The target is a BFN domain-containing protein from Synergistales.

Target sequence: MPDSPVLGYITVNADGDGFRGAALVVDHRGIPLDFRYTDAVSPTRLERVLYGDALEIYVREEVILGSLLDAVEESPNIWICGDRHLLEPVSNRAKCLAVTLEGANRNSLEEPGALSPMPEEGYYLLQVSLMGPPCRLSVLSESDSSKAASILVDAGATMDVLEPFNRIDRAIESLE

Starting minibinder sequence: MAEFTKEDKEKIKKAKKEAKEKAKKSGGKDPKEVKKEAKIEVPGLEIVFVFDKNGPFPVIVIEVRLR

The predicted pose of the binder on its target:
């Protein structure tokens, strides 16, 4: 590719009785370009009653995710989400390819870019780099899988594409 | 990441608490104005607290800038 990819990482996790989000954008070597996170959002008792079962979705997807994506000033080529529930809202709001990626406890495939559908719909086994085991990739549509694989393999030549998730956790731990 | 001292973490916590108090006092003001920010510096970092309105749930977004 003529341009080096820019990768975004976005998570929303439980924190006490509420939720906290984080976004980290890195270049293809994993150098941080933008890092933001939220304070924990803990709904009041009345808000919990009024929103009912919709509370968790609204807080995670509209409040936290929306605030993070609106604040980030970089435009990554891909958003790597910590949870599959984030794929649709990230894709819609950022107008950007959104995936999940996690380590797979599976034997290595033969080459970087090897991509194999898994039994669960929307999931693929992807060999990002021969330096480690394959990854479990999930996408919203089948056509996204090859696009995502290309970006991830390119970045995987110069960084560990899963490391930024751990970096987010450690950074928040240091700051909080 | 290990560069934060206990004193630096306490400065960050104090600044966040003060920013939350400031946000409560100024709630309901002009939503079209530039988002309110509070900044602090610790060695190696600039930390910016940005207050955002997202429906009924105010949220503080914390930007960490490396120097």
């Amino acid at each position: 590719m003529p341009d080096s990819p820019v990768l975004g990482y976005i998570t929303v996790n439980a924190d006490g009785d509420g939720f906290r989000g984080a976004a980290l954008v890195v270049d293809h070597r994993g150098i941080p370009l933008d890092f933001r996170y939220t304070d924990a959002v803990s709904p009041t008792r009345l808000e919990r009653v009024l929103y009912g079962d919709a509370l968790e979705i609204y807080v995670r997807e509209e409040v936290i995710l929306g605030s993070l994506l609106d604040a980030v000033e970089e435009s990554p080529n891909i958003w790597i989400c910590g949870d599959r529930h984030l794929l649709e809202p990230v894709s819609n709001r950022a107008k950007c390819l959104a995936v999940t990626l996690e380590g797979a406890n599976r034997n290595s495939l033969e080459e970087p870019g090897a991509l194999s559908p898994m039994p669960e719909e929307g999931y693929y086994l992807l060999q990002v780099s021969l330096m480690g085991p394959p990854c479990r990739l999930s996408v919203l549509s089948e056509s996204d899988s090859s696009k995502a694989a290309s970006i991830l393999v390119d970045a995987g030549a110069t960084m560990d594409v899963l490391e930024p998730f751990n970096r987010i956790d450690r950074a928040i731990e240091s700051l909080e | 990441m290990a560069e934060f001292t206990k004193e630096d973490k306490e400065k960050i916590k104090k600044a966040k608490k003060e920013a939350k108090e400031k946000a409560k006092k100024s709630g309901g003001k002009d939503p079209k104005e530039v988002k309110k920010e509070a900044k602090i510096e610790v060695p190696g970092l600039e930390i910016v607290f940005v207050f955002d309105k997202n429906g009924p749930f105010p949220v503080i977004v914390i930007e960490v800038r490396l120097r």

All structures and binding outcomes below come from computation, and none has been measured.

## Mutant 1: positions 4 and 60

Changing phenylalanine 4 to histidine and isoleucine 60 to lysine is predicted to destabilize the complex greatly. In the starting design, the baseline for now, loop residue Phe4 rests against target Ser174 and Leu175, while Ile60, in the binder's third strand, forms a backbone hydrogen bond with target Asp39. The mutant cannot be placed reliably, and either mutation could be responsible.

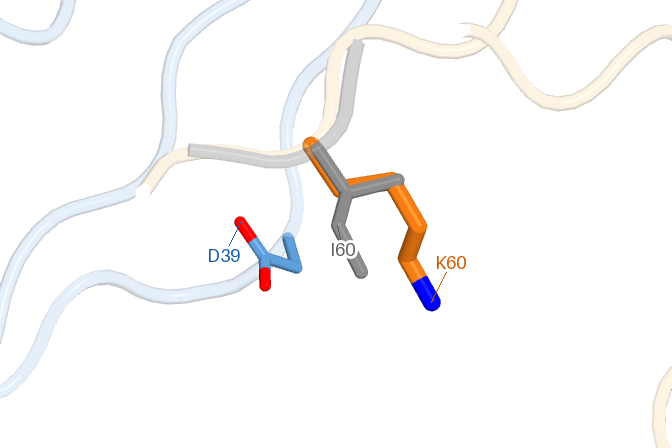
Isoleucine 60 to lysine near target Asp39, with the old side chain gray, the new one orange and target residues blue. The close-ups each come from a single predicted structure, whose polar contacts are dashed; only those that persist from model to model count as bonds in the text.

## Mutant 2: position 12

Isoleucine 12 to tryptophan is disfavored by the calculation. Ile12, in the first helix, only grazes target Leu175, and the mutant's position on the target is uncertain. The bulky indole may not fit here.

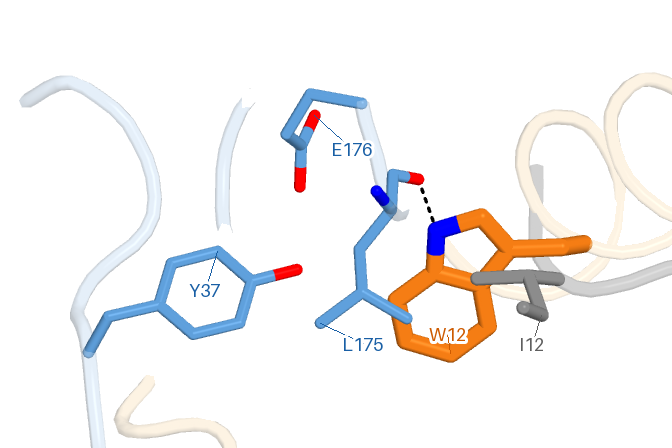
Isoleucine 12 to tryptophan, with target Tyr37, Leu175 and Glu176.

## Mutant 3: position 9

Lysine 9 to glycine leaves the prediction about level, and the baseline stays. This first-helix position loses its contact with target Ser174, while binder Ile60 settles against target Asp39. The lysine appears to contribute little.

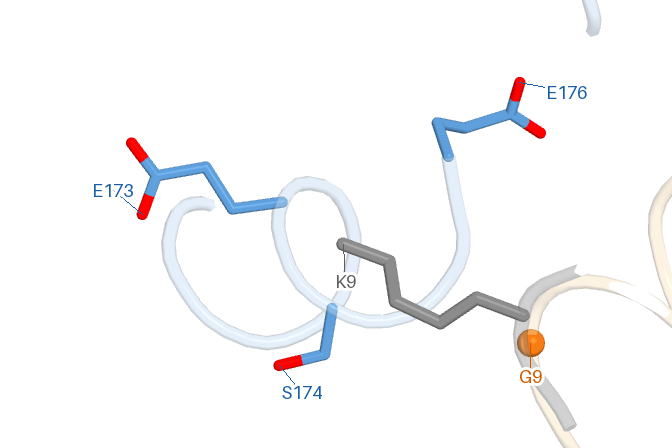
Lysine 9 to glycine, with target Glu173, Ser174 and Glu176.

## Mutant 4: position 60

Isoleucine 60 to glutamine is expected to enhance affinity and becomes the baseline. Gln60 keeps the backbone pairing with target Asp39, lies against that residue and adds hydrogen bonding between side chain and backbone. Binder Ile62 gains contact with target Thr38, while binder Lys16 sits less snugly against Asp39. The amide probably suits this polar spot because it can form bonds that a hydrocarbon side chain cannot.

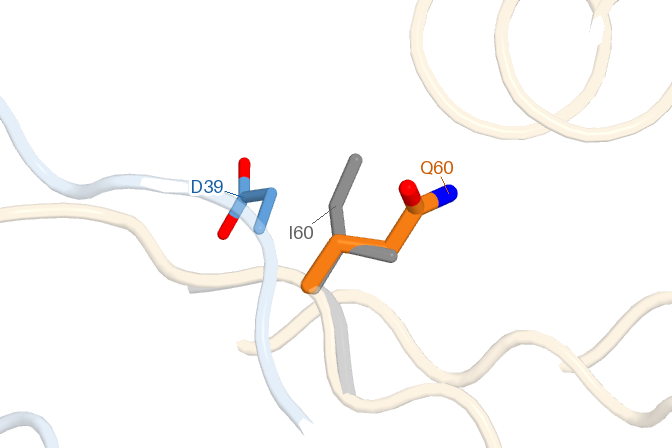
Isoleucine 60 to glutamine beside target Asp39.

## Mutant 5: position 54

Asparagine 54 to serine comes out ahead in the prediction and is carried forward. Although this loop position touches target Val63 and Ser67 in the starting design, it has no lasting target contact just before or after the mutation. The contacts do not explain the gain.

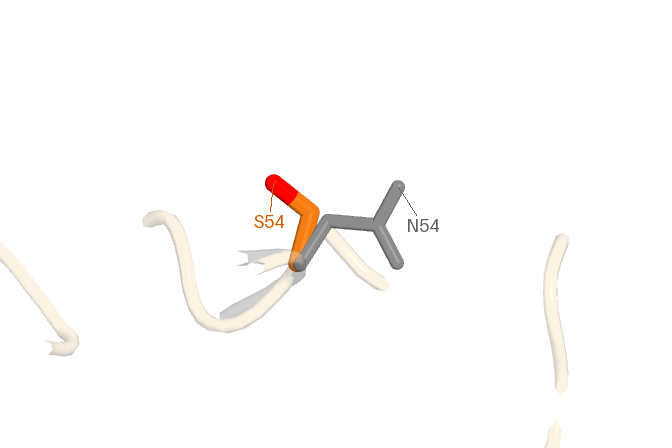
Asparagine 54 to serine, with no target residue near enough to draw.

## Mutant 6: positions 12 and 62

With isoleucine 12 to threonine and isoleucine 62 to leucine, the design is far inferior by the score. Ile12 brushes target Leu175, and third-strand Ile62 pairs its backbone with target Tyr37 while leaning on Tyr37 and Thr38. No dependable binding geometry emerges. Threonine is more polar than isoleucine and leucine favors strands less, so either could hurt.

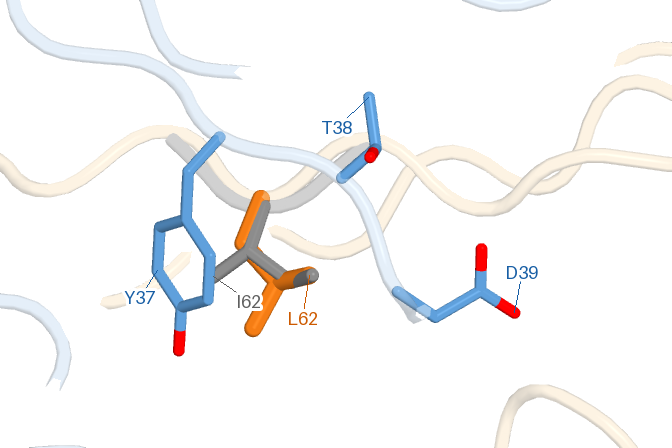
Isoleucine 62 to leucine, with target Tyr37, Thr38 and Asp39.

## Mutant 7: positions 62 and 63

Isoleucine 62 to leucine together with glutamate 63 to alanine is expected to reduce affinity sharply. In the baseline, Ile62 pairs with target Tyr37, and Glu63 lies along target Arg36 in a salt bridge, close to the like-charged target Asp34. The mutant's placement is uncertain. Leu62 recurs from the previous mutant, which makes it suspect, but it is never tested alone.

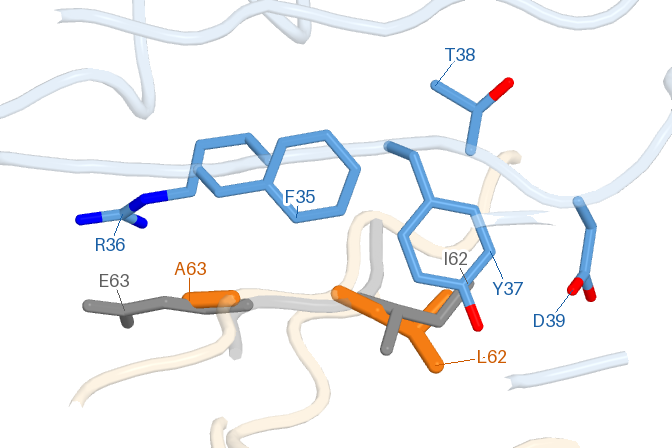
Isoleucine 62 to leucine and glutamate 63 to alanine, along target Phe35 to Asp39.

## Mutant 8: positions 56 and 63

The calculation strongly disfavors proline 56 to lysine combined with glutamate 63 to alanine. Loop residue Pro56 touches target Tyr58 in the baseline, and the mutant has no trustworthy docked structure. Losing proline may loosen the loop, and alanine may be too short to cover target Arg36, but the effects cannot be separated.

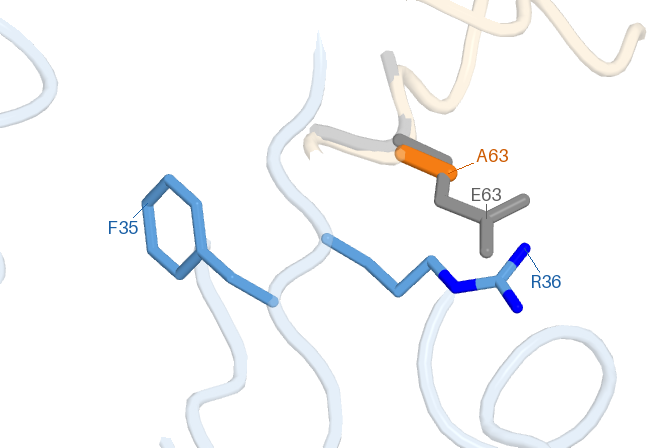
Glutamate 63 to alanine, with target Phe35 and Arg36.

## Mutant 9: position 38

Alanine 38 to valine makes little difference to the score and is not kept. Neither side chain at this first-strand position consistently reaches the target. Binder Lys20 loses its salt bridge to target Asp39, with no evident net cost.

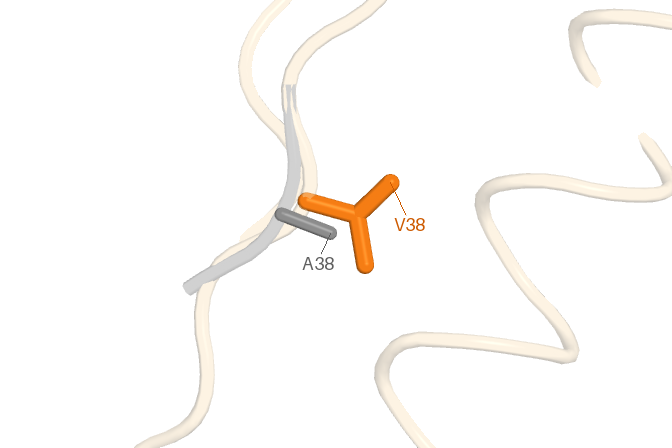
Alanine 38 to valine, with no target residue close enough to show.

## Mutant 10: position 11

Lysine 11 to leucine comes out behind in the prediction. This first-helix position makes no persistent target contact with either residue, so the interface offers no explanation. An effect on the binder's own fold is possible.

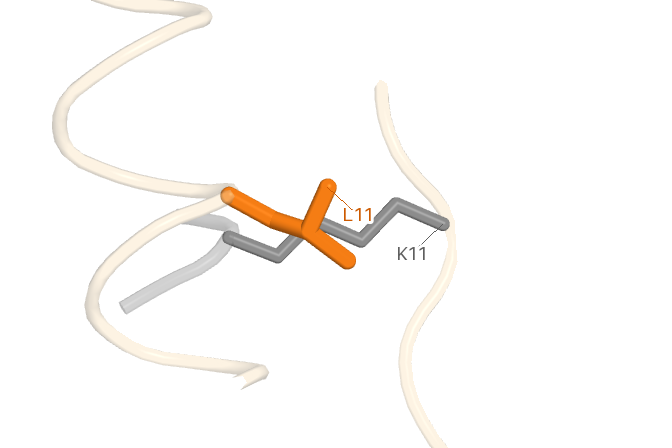
Lysine 11 to leucine, with no target residue within drawing range.

## Mutant 11: positions 51 and 57

Phenylalanine 51 to tyrosine with phenylalanine 57 to glutamate is predicted to stabilize the complex, and both join the baseline. Position 51, in the second strand, has no regular target contact before or after. Loop residue Phe57 covers target Pro43, Glu47, Tyr51, Leu55, Tyr58, Val59 and Val63. Glu57 retains only Tyr58 and Val63, hydrogen-bonding to the tyrosine and approaching the like-charged Glu47.

Elsewhere, binder Lys35 gains a salt bridge to target Asp70, binder Asp52 a hydrogen bond to target Ser67, and binder Lys9 a contact with target Glu176, while binder Gln60 sits less closely on target Asp39. The new polar contacts may offset the lost hydrophobic ones, though neither mutation can be credited alone.

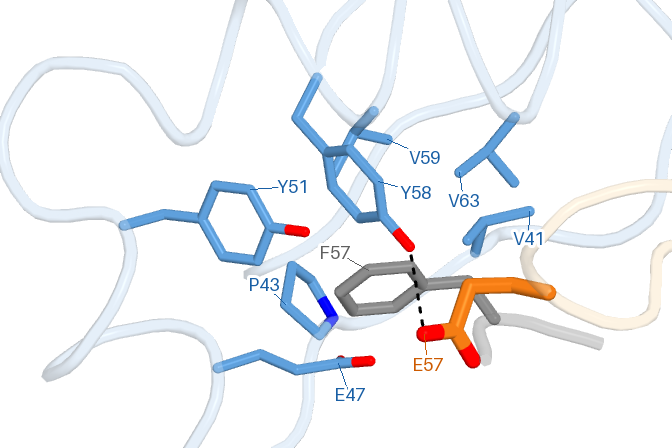
Phenylalanine 57 to glutamate, with surrounding target residues including Glu47, Tyr58 and Val63.

## Mutant 12: positions 4 and 63

Phenylalanine 4 to leucine plus glutamate 63 to isoleucine is superior by the score and becomes the baseline. Leu4 only skims target Ser174 and Leu175. Ile63 gives up the salt bridge but still lies against target Arg36, and no longer puts a negative charge near target Asp34. That relief and isoleucine's preference for strands may help, although the mutation is not isolated.

Binder Asp52 and Val61 now rest on target Ser67, and binder Lys16 on target Asp39. Asp52 also escapes the like charge of target Asp70, while binder Val61 and Lys9 lose touch with target Arg36 and Glu176, respectively.

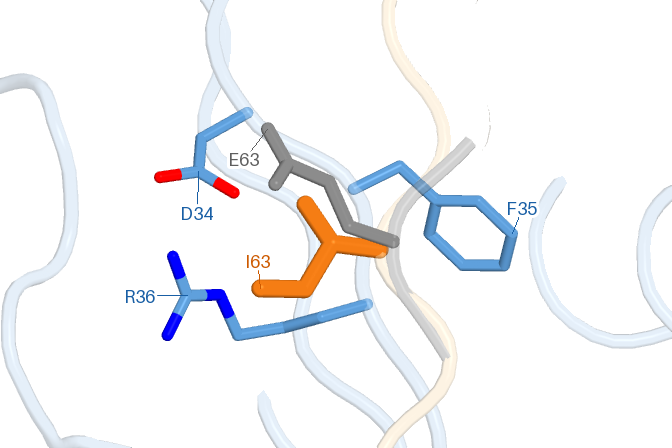
Glutamate 63 to isoleucine, with target Asp34, Phe35 and Arg36.

## Mutant 13: positions 59 and 64

A large drop in affinity is expected from valine 59 to isoleucine with valine 64 to serine. In the baseline's third strand, Val59 nestles among target Thr38, Val41, Val63 and Ser67, and Val64 meets target Phe35 through both backbone and side chain. The mutant cannot be positioned with confidence. Isoleucine may crowd its site, or serine may offer the aromatic ring too little nonpolar surface.

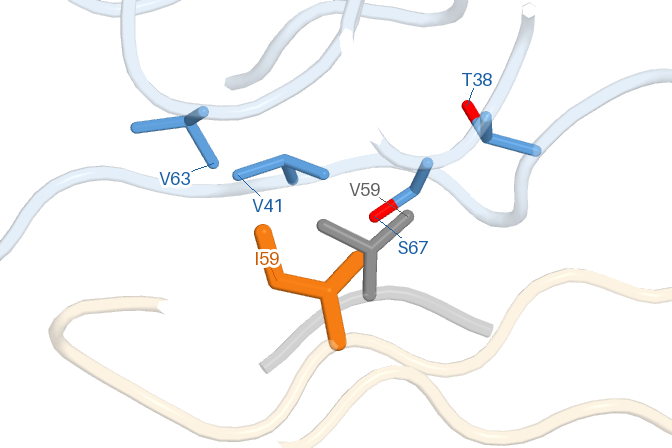
Valine 59 to isoleucine, laid onto the earlier design's pose, with target Thr38, Val41, Val63 and Ser67.

## Mutant 14: position 57

Glutamate 57 to alanine is neither favored nor disfavored to any clear degree, so Glu57 stays. Alanine keeps the contact with target Val63 and removes the like charge near target Glu47. The carboxylate seems to bring no net benefit.

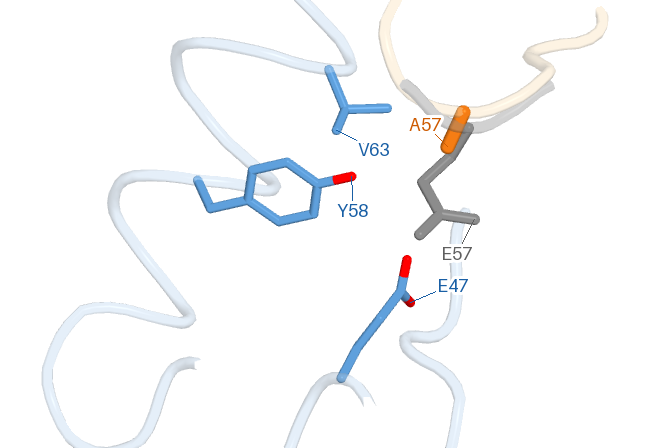
Glutamate 57 to alanine, with target Glu47, Tyr58 and Val63.

## Mutant 15: positions 59 and 63

Valine 59 to threonine and isoleucine 63 to glutamine together fall far behind in the prediction. Thr59 hydrogen-bonds to target Ser67 and still touches target Val63, but loses Thr38 and Val41. Gln63 stays against target Arg36. Binder Asp52 lets go of Ser67, and binder Arg65 loses its salt bridge to target Glu73, despite added contact from binder Leu4 and Val61. A hydroxyl may suit the partly hydrophobic site at 59 poorly, though Gln63 could share the blame.

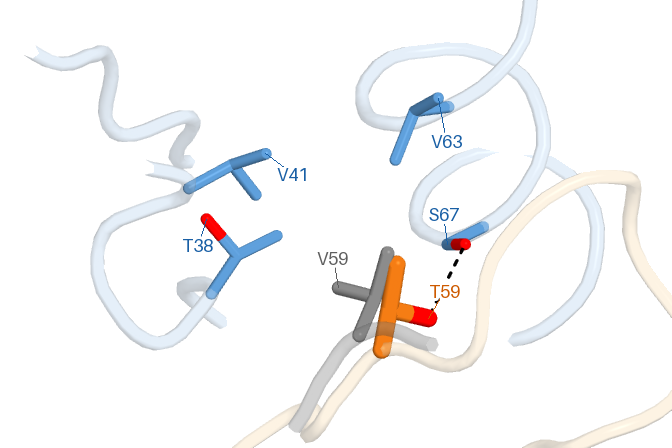
Valine 59 to threonine, with target Thr38, Val41, Val63 and Ser67.

## Mutant 16: positions 52 and 63

Aspartate 52 to tyrosine with isoleucine 63 to serine is predicted to destabilize the complex severely. In the second strand, Tyr52 spreads over target Ser67, Asp70 and Ala71 but lacks aspartate's hydrogen bond to Ser67. Ser63 adds a hydrogen bond to target Arg36, which binder Val61 now also touches. Binder Lys35 loses its salt bridge to Asp70, perhaps displaced by the ring, and binder Pro56 leaves target Glu62. Either mutation may account for the decline.

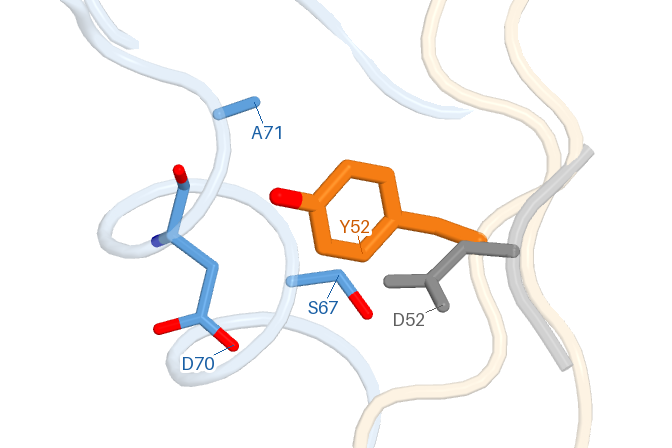
Aspartate 52 to tyrosine, with target Ser67, Asp70 and Ala71.

## Mutant 17: positions 16 and 35

Lysine 16 to leucine paired with lysine 35 to arginine is heavily disfavored by the calculation. First-helix Lys16 forms salt bridges with target Asp39 and Glu176, despite nearby target Arg20, and first-strand Lys35 pairs with target Asp70. The mutant's binding mode is unresolved. Removing the charge at 16 is the more drastic change, but it is not tested separately.

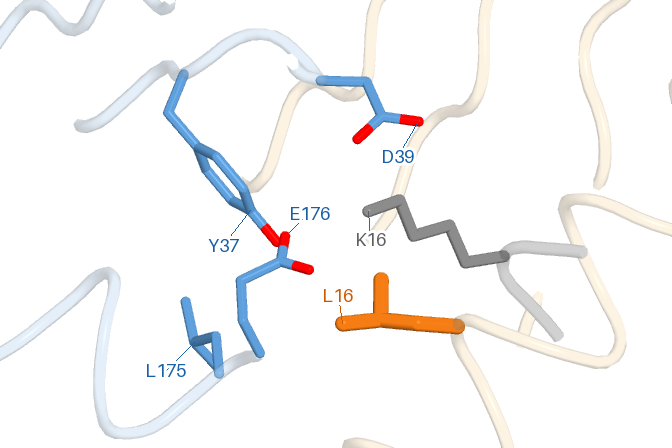
Lysine 16 to leucine, with target Tyr37, Asp39, Leu175 and Glu176.

## Mutant 18: positions 59 and 64

Valine 59 to serine with valine 64 to isoleucine is markedly inferior by the score, and no reliable complex emerges. Serine may underfill the site by target Thr38 and Val41, or isoleucine may crowd target Phe35. As in mutant 13, the two positions cannot be told apart.

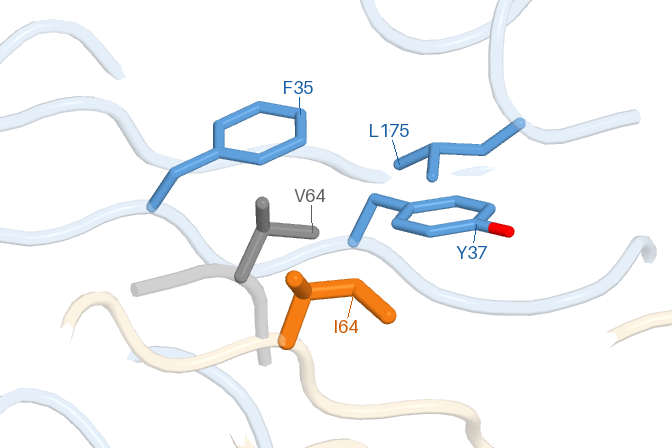
Valine 64 to isoleucine, with target Phe35, Tyr37 and Leu175.

## The final design

Mutant 12 is the best overall, far ahead of the start in the prediction and with a confidently modelled interface. It carries Leu4, Tyr51, Ser54, Glu57, Gln60 and Ile63.

Final sequence: MAELTKEDKEKIKKAKKEAKEKAKKSGGKDPKEVKKEAKIEVPGLEIVFVYDKSGPEPVQVIIVRLR

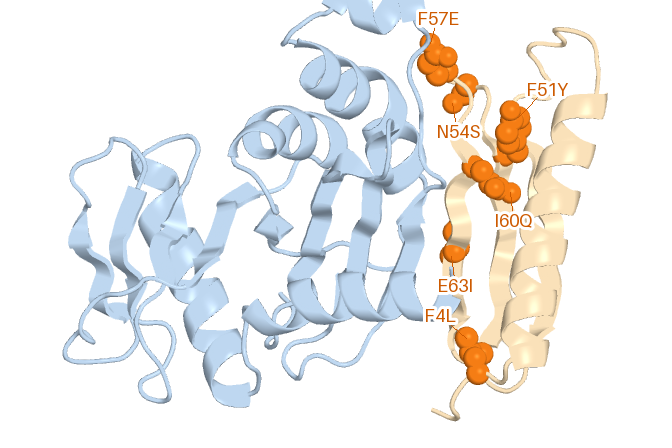
The whole final complex, with the target pale blue, the binder pale orange and side chains that differ from the start as orange spheres.

## What this target wants

The predictions favor a binder strand that pairs with the target's strand, joining the backbones of binder 60, 62 and 64 to target Asp39, Tyr37 and Phe35. Glutamine is preferred to isoleucine at 60. The other side chains here are best kept nonpolar and beta-branched: Val59 between the target's strand and helix, Ile62 against Tyr37 and Thr38, Ile63 along Arg36, and Val64 against Phe35. Evidence for these comes only from paired mutations.

Around that strand, the favored design meets acidic target residues with positive charges: Lys16 with Asp39 and Glu176, Lys20 with Asp39, Lys35 with Asp70, and Arg65 with Glu73. Binder Asp52 hydrogen-bonds to target Ser67. Position 57 needs no aromatic ring, positions 9 and 38 tolerate the changes tried, and serine is favored at 54 for reasons the contacts leave open.

The calculations argue against tryptophan at 12 and leucine at 11. With less certainty about the individual cause, they also discourage replacing Val59 or Val64, leucine at 62, small or uncharged polar residues at 63, a bulky ring at 52, and removing the charge at 16.